# A nanobody against a plant cystatin domain

The target is a cystatin domain-containing protein from Pentapetalae, a large group of flowering plants.

Target sequence: MAKGTLHQFTTFLTLLLLTVILFHSFQVNGLGGRIVGGRTKVKNVKSNQEIQQLGRYCVEEYNRGQQRFHHGSGGQRLSFDEVVEAETQVVSGIKYYLKISAVKPNGVPKNFDAVVVVKAWENYRELLNFSPSKNN

The site combines a helix, which presents E61, Y62, R64, G65, R68 and F69, with a strand running from Y124 to P132. Strand residues K95, Y97 and V115 and loop residue R39 lie nearby. Every structure here is computed, as is every conclusion about binding, and none has been measured.

Starting nanobody: QVQLVESGGGLVQAEGSLRLSCLVSGDYFSYSSMGWYRQAPGKQREFVARISVSGSTRYADSVRGRFTISKDNSKKTLYLQMGSLQPEDTAVYYCRLFDSGTYWGQGTQVTVSS

The predicted pose of the binder on its target:
Amino acid sequence: MAKGTLHQFTTFLTLLLLTVILFHSFQVNGLGGRIVGGRTKVKNVKSNQEIQQLGRYCVEEYNRGQQRFHHGSGGQRLSFDEVVEAETQVVSGIKYYLKISAVKPNGVPKNFDAVVVVKAWENYRELLNFSPSKNN
Amino acid sequence: QVQLVESGGGLVQAEGSLRLSCLVSGDYFSYSSMGWYRQAPGKQREFVARISVSGSTRYADSVRGRFTISKDNSKKTLYLQMGSLQPEDTAVYYCRLFDSGTYWGQGTQVTVSS
């Protein structure tokens, strides 16, 4: 009696769910599927608390590497100042491209470029690269 | 421009050891996360080991306890010490360096005979 109607409901619900999933993928990743998302500039970086905390993480990771691979004096410990620019790219997570202002022990601010990947669903974060900006 | 050159591969008997080296040209070595990957015939390239910018290490479950990743900043060389080698470790091993993109070496063949 209701089998045909229930089948149509489940088919319609399935299509609706697929449409919602595709719509969210389209909104986040963009259509075309080349690189999963292009690089997108982040607005209001200086007031974005999440971005600023991520920049601080990058500097702290760099400092740990300096301490581990140098016996203190060889690697200069940086003090995080702020993230001045950021771009994002959707990958298997979000890849952040940060321009970070940080200060050497001698007190002169310099810009550094950092690449960091975040996979929130795995509680995963890794600094891939941290280097002086070429245009200081 | 960055170039990565692997060496140290070869033929070794089961339970043997090898040390792979990856010499990096250019200025990126001390700023980058680096790793080793491998590809056996007919399989996809798979993760083996990684060392982060902070010096933290990570390993595939299949090699944990047998392989050790390390680096020497003064020699700009990434290492993979492989112990207790088994035939299943037979593959081409690739060095990888991360920056805004990614760089791969051309690979070095490791063959483990029984």

Numbering is sequential along each chain and follows no antibody scheme. Initially, the binder's CDR1 lies along the target strand, with Y31 and S33 pairing backbone to backbone with target F130 and L128. CDR2 spans strand and helix, F98 in CDR3 rests against target L128, and framework residues K71 and N73 meet target F69.

Mutations are always in the binder. Each variant is built on and compared with the parent, the best design up to that point.

## 1. Y31H and V53Y

With Y31H in CDR1 and V53Y in CDR2, predicted binding is much weaker, and the parent stays. Y31 normally lies across target F130, S131 and P132, while V53 sits against target L127. The variant cannot be placed reliably on the target. Histidine may cover the strand less well, or tyrosine may be too bulky at 53, but the effects cannot be separated.

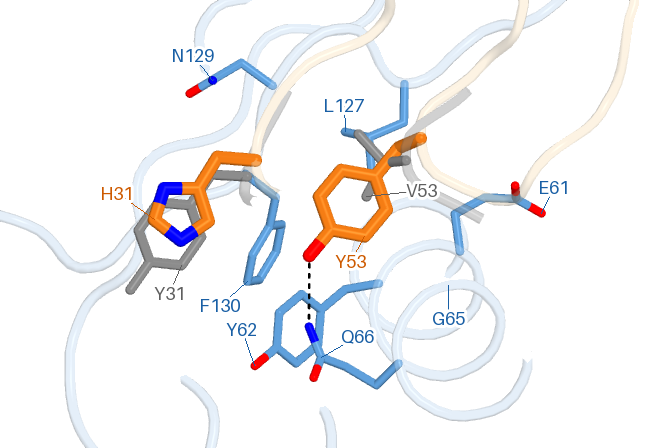
V53Y and Y31H near target E61, Y62, L127, N129 and F130, with old side chains in gray, new ones in orange and target residues in blue. The close-ups each come from a single predicted structure, whose polar contacts are dashed; the description keeps to bonds found in a majority of the models.

## 2. D99A and T102S

The CDR3 pair D99A and T102S outperforms the parent in silico and is carried forward. Position 99 only grazes target V115 and N129, before and after, and neither residue at 102 holds a lasting contact. The contacts do not explain the gain, though removing a carboxylate beside a valine could lower the cost of shedding water.

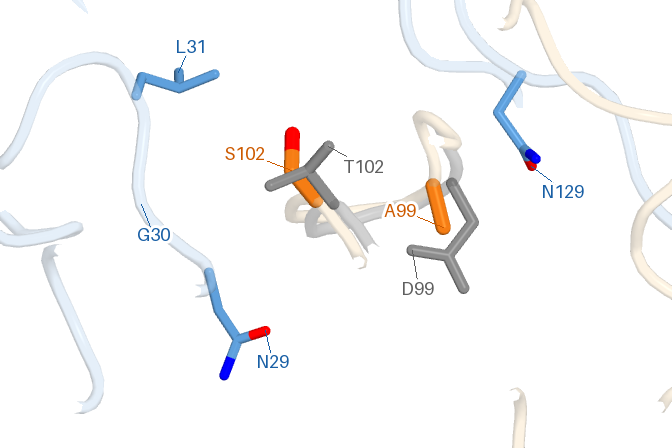
D99A and T102S with target N29, G30, L31 and N129.

## 3. S54K and Y103T

Combining S54K in CDR2 with Y103T in CDR3 ranks far worse, so neither is kept. S54 sits against the target helix, hydrogen-bonding to E61 and, through its own backbone, to R68. Y103 lies off the interface. No dependable pose emerges for the variant. Lysine could in principle pair with target E61, but it is long and would bring positive charge near R64 and R68.

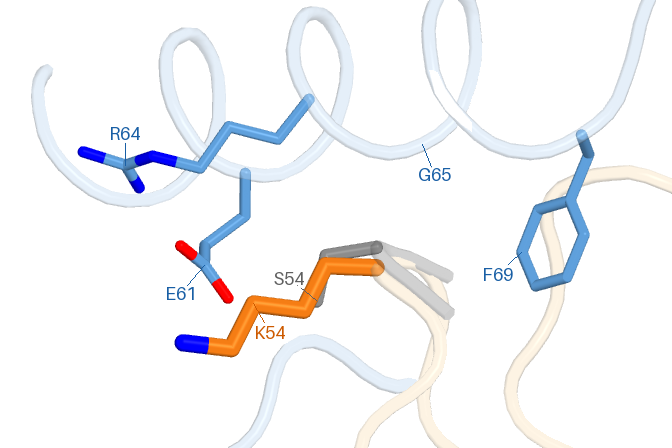
S54K beside target E61, R64, G65 and F69.

## 4. S30N and S54H

Predicted affinity is much lower with S30N in CDR1 and S54H, and both are dropped. N30 gives up serine's faint contact with target Q66 and H70. H54 keeps the hydrogen bonds to target E61 and R68 and also leans on R64, while binder Y28 gains contact with target S131. However, binder G55 loses its backbone hydrogen bond to target R68. The ring may be nudging the CDR2 turn out of position.

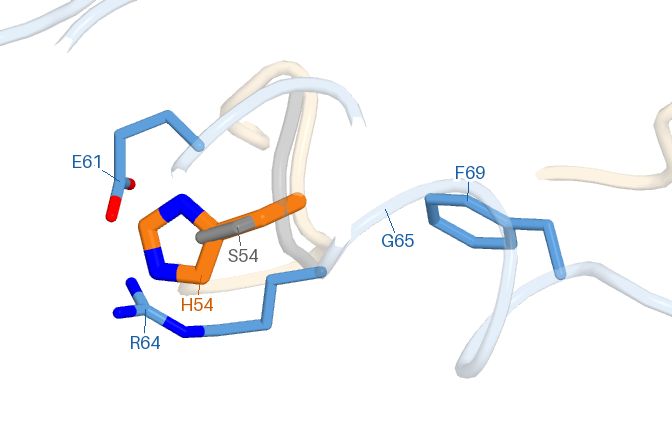
S54H beside target E61, R64, G65 and F69.

## 5. S54Y and A99I

The variant carrying S54Y and A99I underperforms badly in silico and is set aside. It has no credible pose in which to look for S54's bonds to the helix or A99's light touch on target V115 and N129. Both side chains grow, so crowding is plausible at either position.

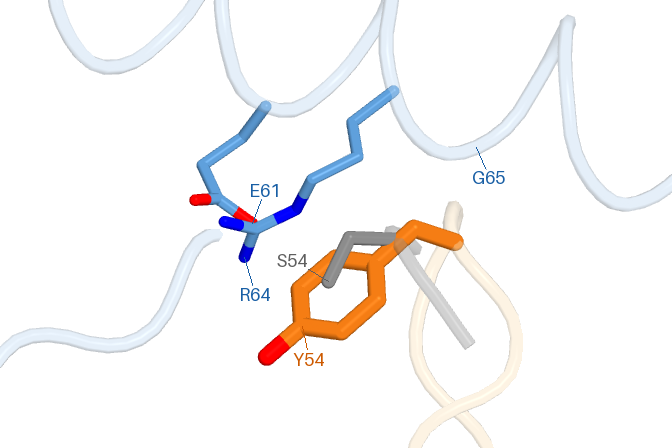
S54Y beside target E61, R64 and G65.

## 6. Y31F and Y103Q

Y31F together with Y103Q ranks worse, leaving the parent in place. F31 preserves tyrosine's contacts with target Y62, F130, S131 and P132 and the backbone pairing with F130, and it adds a backbone hydrogen bond to N129. Position 103 stays clear of the target. Nothing in these contacts accounts for the decline, which could stem from the missing hydroxyl at 31 or from altered support for CDR3.

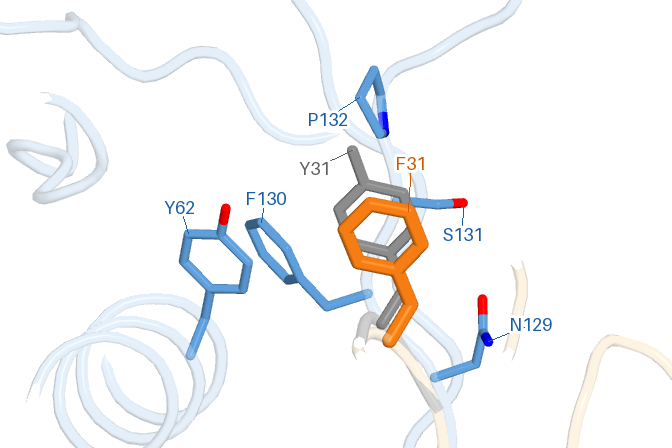
Y31F among target Y62, N129, F130, S131 and P132.

## 7. A99P and S102T

Predicted binding is weaker with A99P and the reversion S102T, and the variant is discarded. Proline makes fuller contact than alanine, reaching target V115, L128 and N129, but neighboring binder F98 loses its backbone hydrogen bond to N129. Position 102 still has no regular partner. Proline's constrained backbone may reshape CDR3 at a cost that the added contact does not repay.

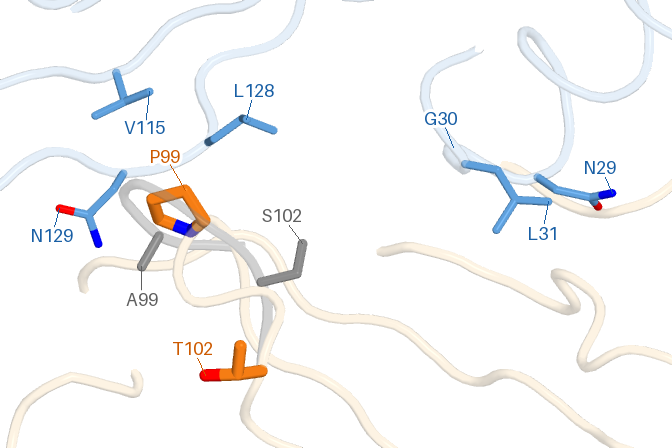
A99P and S102T with target L31, V115, L128 and N129.

## 8. S30D and S102T

Pairing S30D with S102T leaves predicted affinity essentially unchanged, and the parent is retained. Aspartate skims target Q66 and H70 just as serine does, and 102 remains out of contact. Unless the effects cancel, both swaps are tolerated. That points tentatively to position 99 as the main influence in variants 2 and 7.

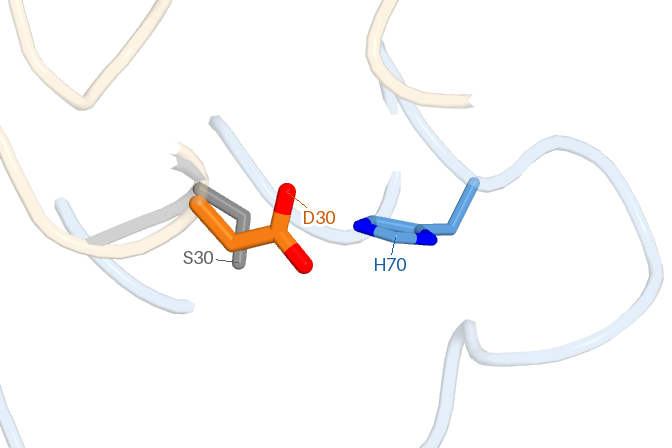
S30D near target H70.

## 9. S54L and A99L

Introducing S54L and A99L makes predicted binding far weaker, and neither goes forward. The modelled complex is too uncertain to yield contacts. Leucine cannot reproduce S54's side-chain hydrogen bond to target E61, and it adds bulk at 99, near target V115. Every enlargement of 54 so far accompanies a large decline, though always alongside another mutation.

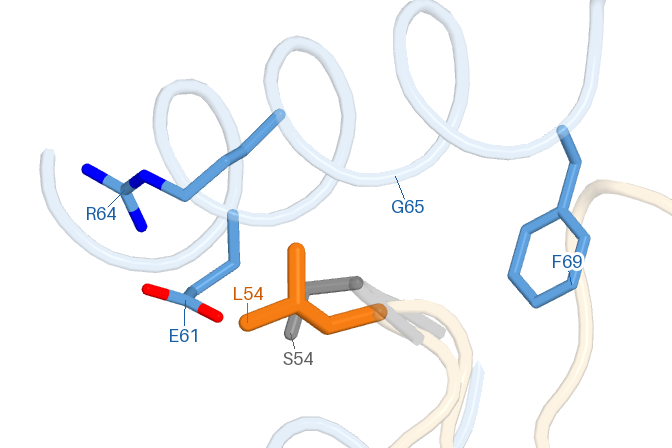
S54L beside target E61, R64, G65 and F69.

## 10. S54G and S102F

S54G with S102F underperforms the parent in silico and is not adopted. G54 loses the hydrogen bonds to target E61 and R68 and merely brushes the helix. Binder I51 gains contact with target F69, while F102 finds no stable partner. The decline is milder than with larger residues at 54, suggesting that a gap here costs less than crowding.

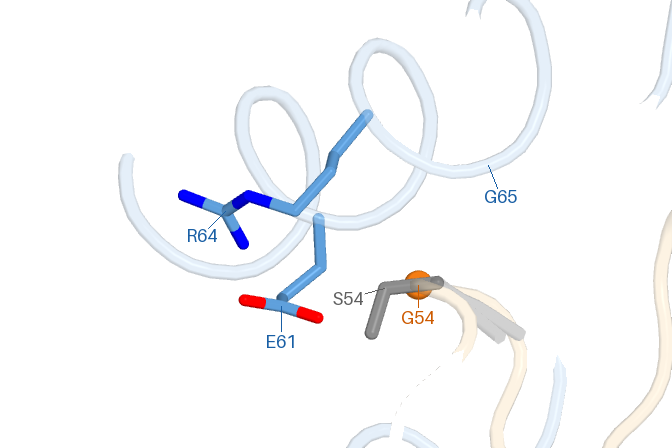
S54G beside target E61, R64 and G65.

## 11. R96Y and F98L

Predicted affinity is lower for the CDR3 mutations R96Y and F98L, so the parent stands. L98 retains phenylalanine's contact with target L128 and its backbone hydrogen bond to N129. Neither residue at 96 engages the target consistently. With contacts unchanged, the cause is open: leucine may bury less surface, or R96 may help organize the loop.

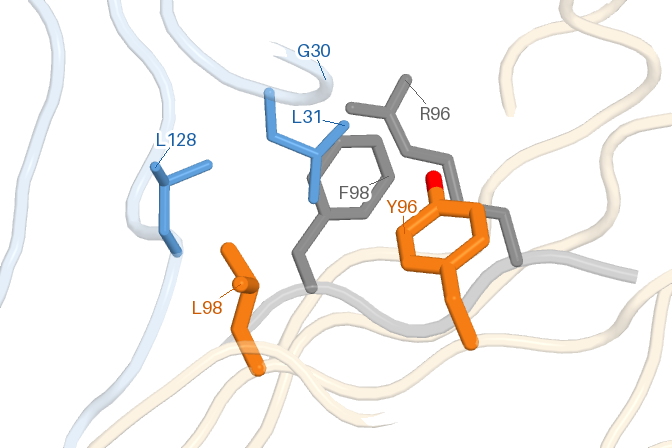
F98L and R96Y with target G30, L31 and L128.

## 12. S52L and G101D

S52L in CDR2 with G101D in CDR3 ranks better and becomes the parent. Where serine hardly reaches target E126, leucine settles against it, plausibly along the nonpolar part of the glutamate side chain. Binder I51 picks up contact with target F69 as binder N73 loses it. Position 101 stays off the interface. The closer CDR2 fit is the visible explanation, although D101 could contribute indirectly.

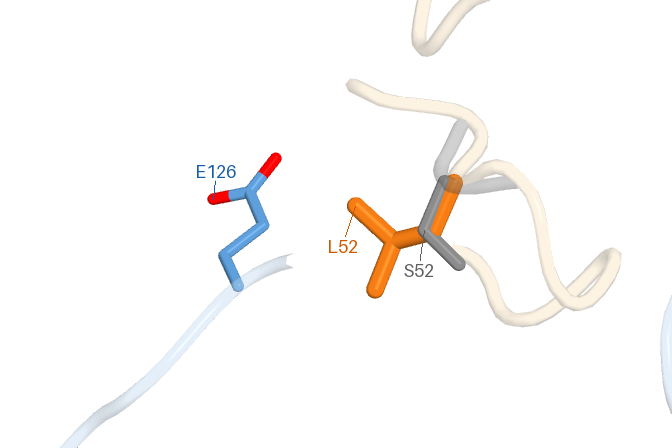
S52L next to target E126.

## 13. Y31R and L52F

Predicted binding is weaker once Y31R and L52F are introduced, and both are left behind. R31 keeps the backbone hydrogen bonds and the contacts with target F130, S131 and P132. F52 still rests against target E126, but binder S33 loses its hydrogen bond to that residue. The larger ring may disturb the fit there, or flexible, charged arginine may suit the strand less well than tyrosine.

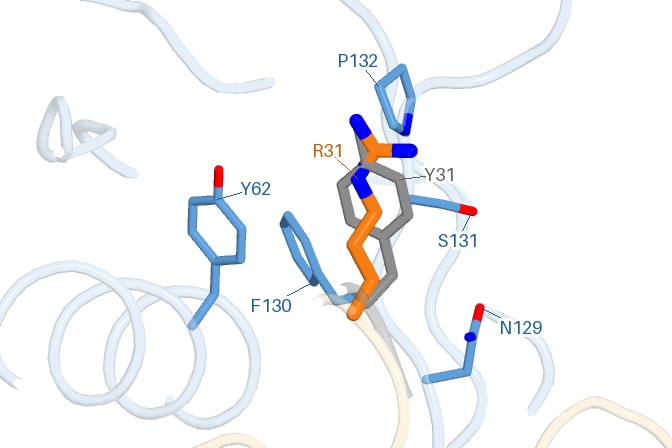
Y31R among target Y62, N129, F130, S131 and P132.

## 14. Y28W and V53M

Y28W in CDR1 and V53M rank about level with the parent, which is kept. W28 makes firmer contact with target N129, and M53 extends from target L127 to L128. Binder S33 gains a hydrogen bond to the L128 backbone but loses its close fit against that residue and its bond to target E126. Binder S54 loses its bond to target E61. Gains and losses appear to balance, so neither lost bond seems indispensable.

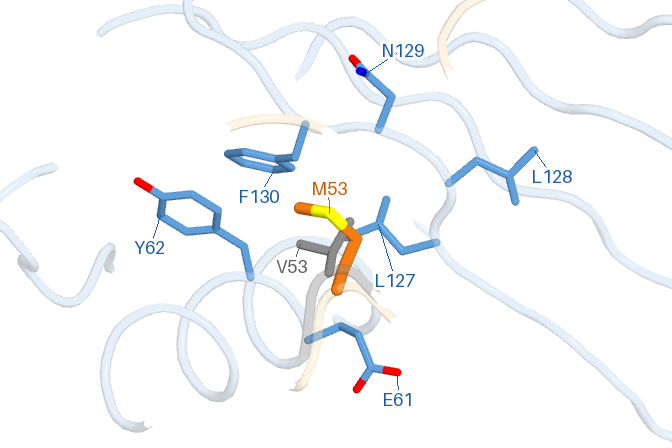
V53M with target E61, Y62, L127, L128 and F130.

## 15. S56D and S100G

Predicted affinity holds steady with S56D in CDR2 and S100G in CDR3, and the parent is unchanged. S56 only skirts target R68, whereas D56 forms a salt bridge with it but also approaches the like-charged target E61. Attraction and repulsion may offset each other. G100 keeps the hydrogen bond to target K95, which uses the binder's backbone and needs no side chain.

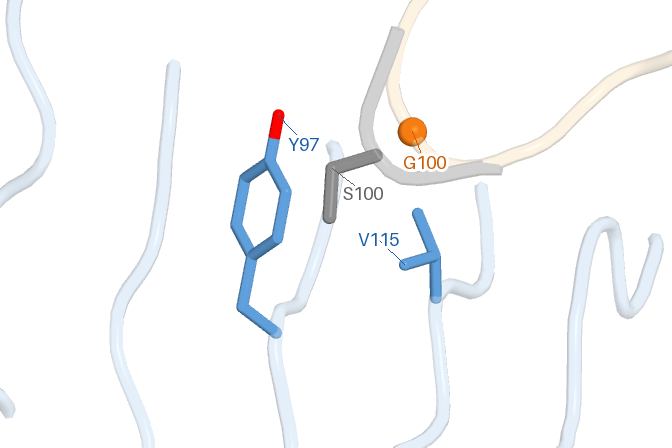
S100G near target Y97 and V115.

## 16. Y28I and R58K

The variant with Y28I and, in CDR2, R58K outperforms the parent in silico and replaces it. Y28 lightly touches target N129 and S131, and I28 only N129. K58 keeps arginine's charge and marginal contact with target Y124, and now also grazes E126. Lysine near this acid may help, but such faint contacts neither explain the gain nor assign it to one mutation.

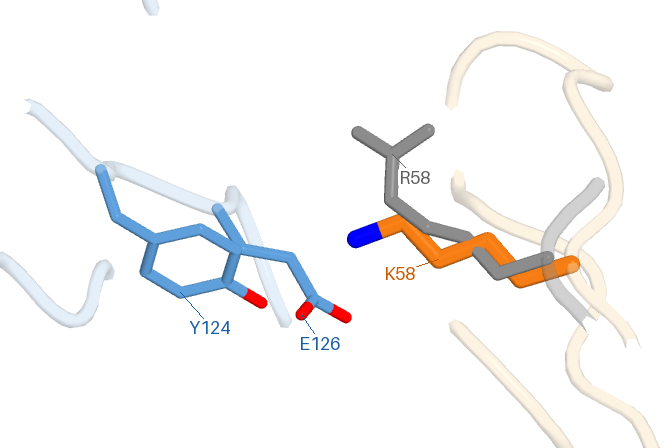
R58K near target Y124 and E126.

## 17. I28L and R50Y

I28L with R50Y in CDR2 ranks far worse and is not carried forward. L28 loses the slight contact with target N129. Y50 trades arginine's salt bridge with target E126 for a hydrogen bond and meets target L31, and the whole pose shifts. Binder S33 gains hydrogen bonds to the backbone of target L127 and L128, and binder V53 reaches target Y62. These additions do not compensate, suggesting that the charge pair helps hold the favored orientation.

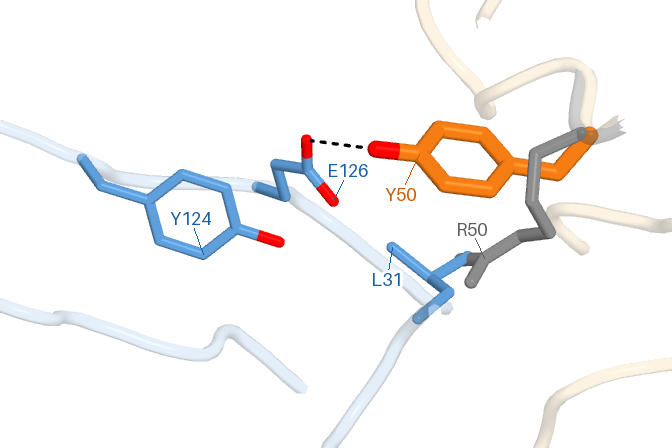
R50Y with target L31, Y124 and E126, the old binder overlaid on the new pose.

## The resulting design

Variant 16 is the best overall, carrying Y28I, S52L, R58K, D99A, G101D and T102S. It ranks far better than the starting nanobody, and its interface is predicted with confidence.

Final sequence: QVQLVESGGGLVQAEGSLRLSCLVSGDIFSYSSMGWYRQAPGKQREFVARILVSGSTKYADSVRGRFTISKDNSKKTLYLQMGSLQPEDTAVYYCRLFASDSYWGQGTQVTVSS

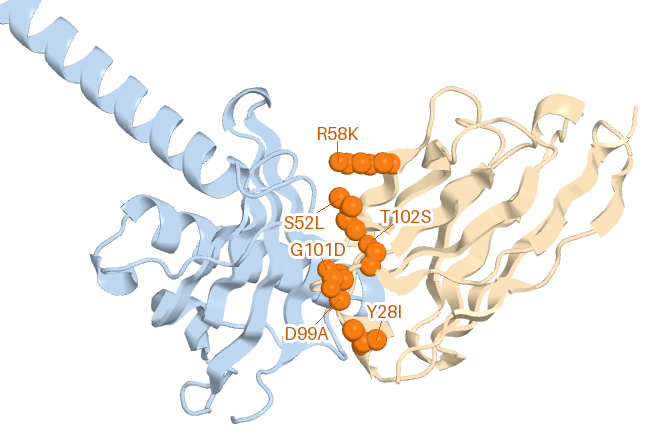
The whole final complex, with the target in pale blue, the binder in pale orange and side chains that differ from the start as orange spheres.

## What this target wants from a binder

Along the target strand, the predictions favor backbone pairing from binder Y31 and S33 to F130 and L128, with binder S32 hydrogen-bonding to N129. Tyrosine is the preferred cover for target F130 through P132. Hydrophobic side chains at binder 53 and 98 meet target L127 and L128, with valine or methionine tolerated at 53 and phenylalanine favored at 98. Target E126 is best served by a salt bridge from binder R50, with L52 alongside.

At the helix, the predictions favor a small polar residue at binder 54, whose serine bonds to target E61. The backbone of binder 54 and 55, together with S56, engages target R68, while binder I51 and K71 contact target F69. In CDR3, alanine suits 99, and the backbone at 100 bonds to target K95.

The predictions argue against bulk at 54, proline at 99 and loss of the charge at 50. An acid at 56 offers no evident benefit, and extra contacts alone are a poor guide. Because every variant changes a pair of residues, these preferences remain inferences.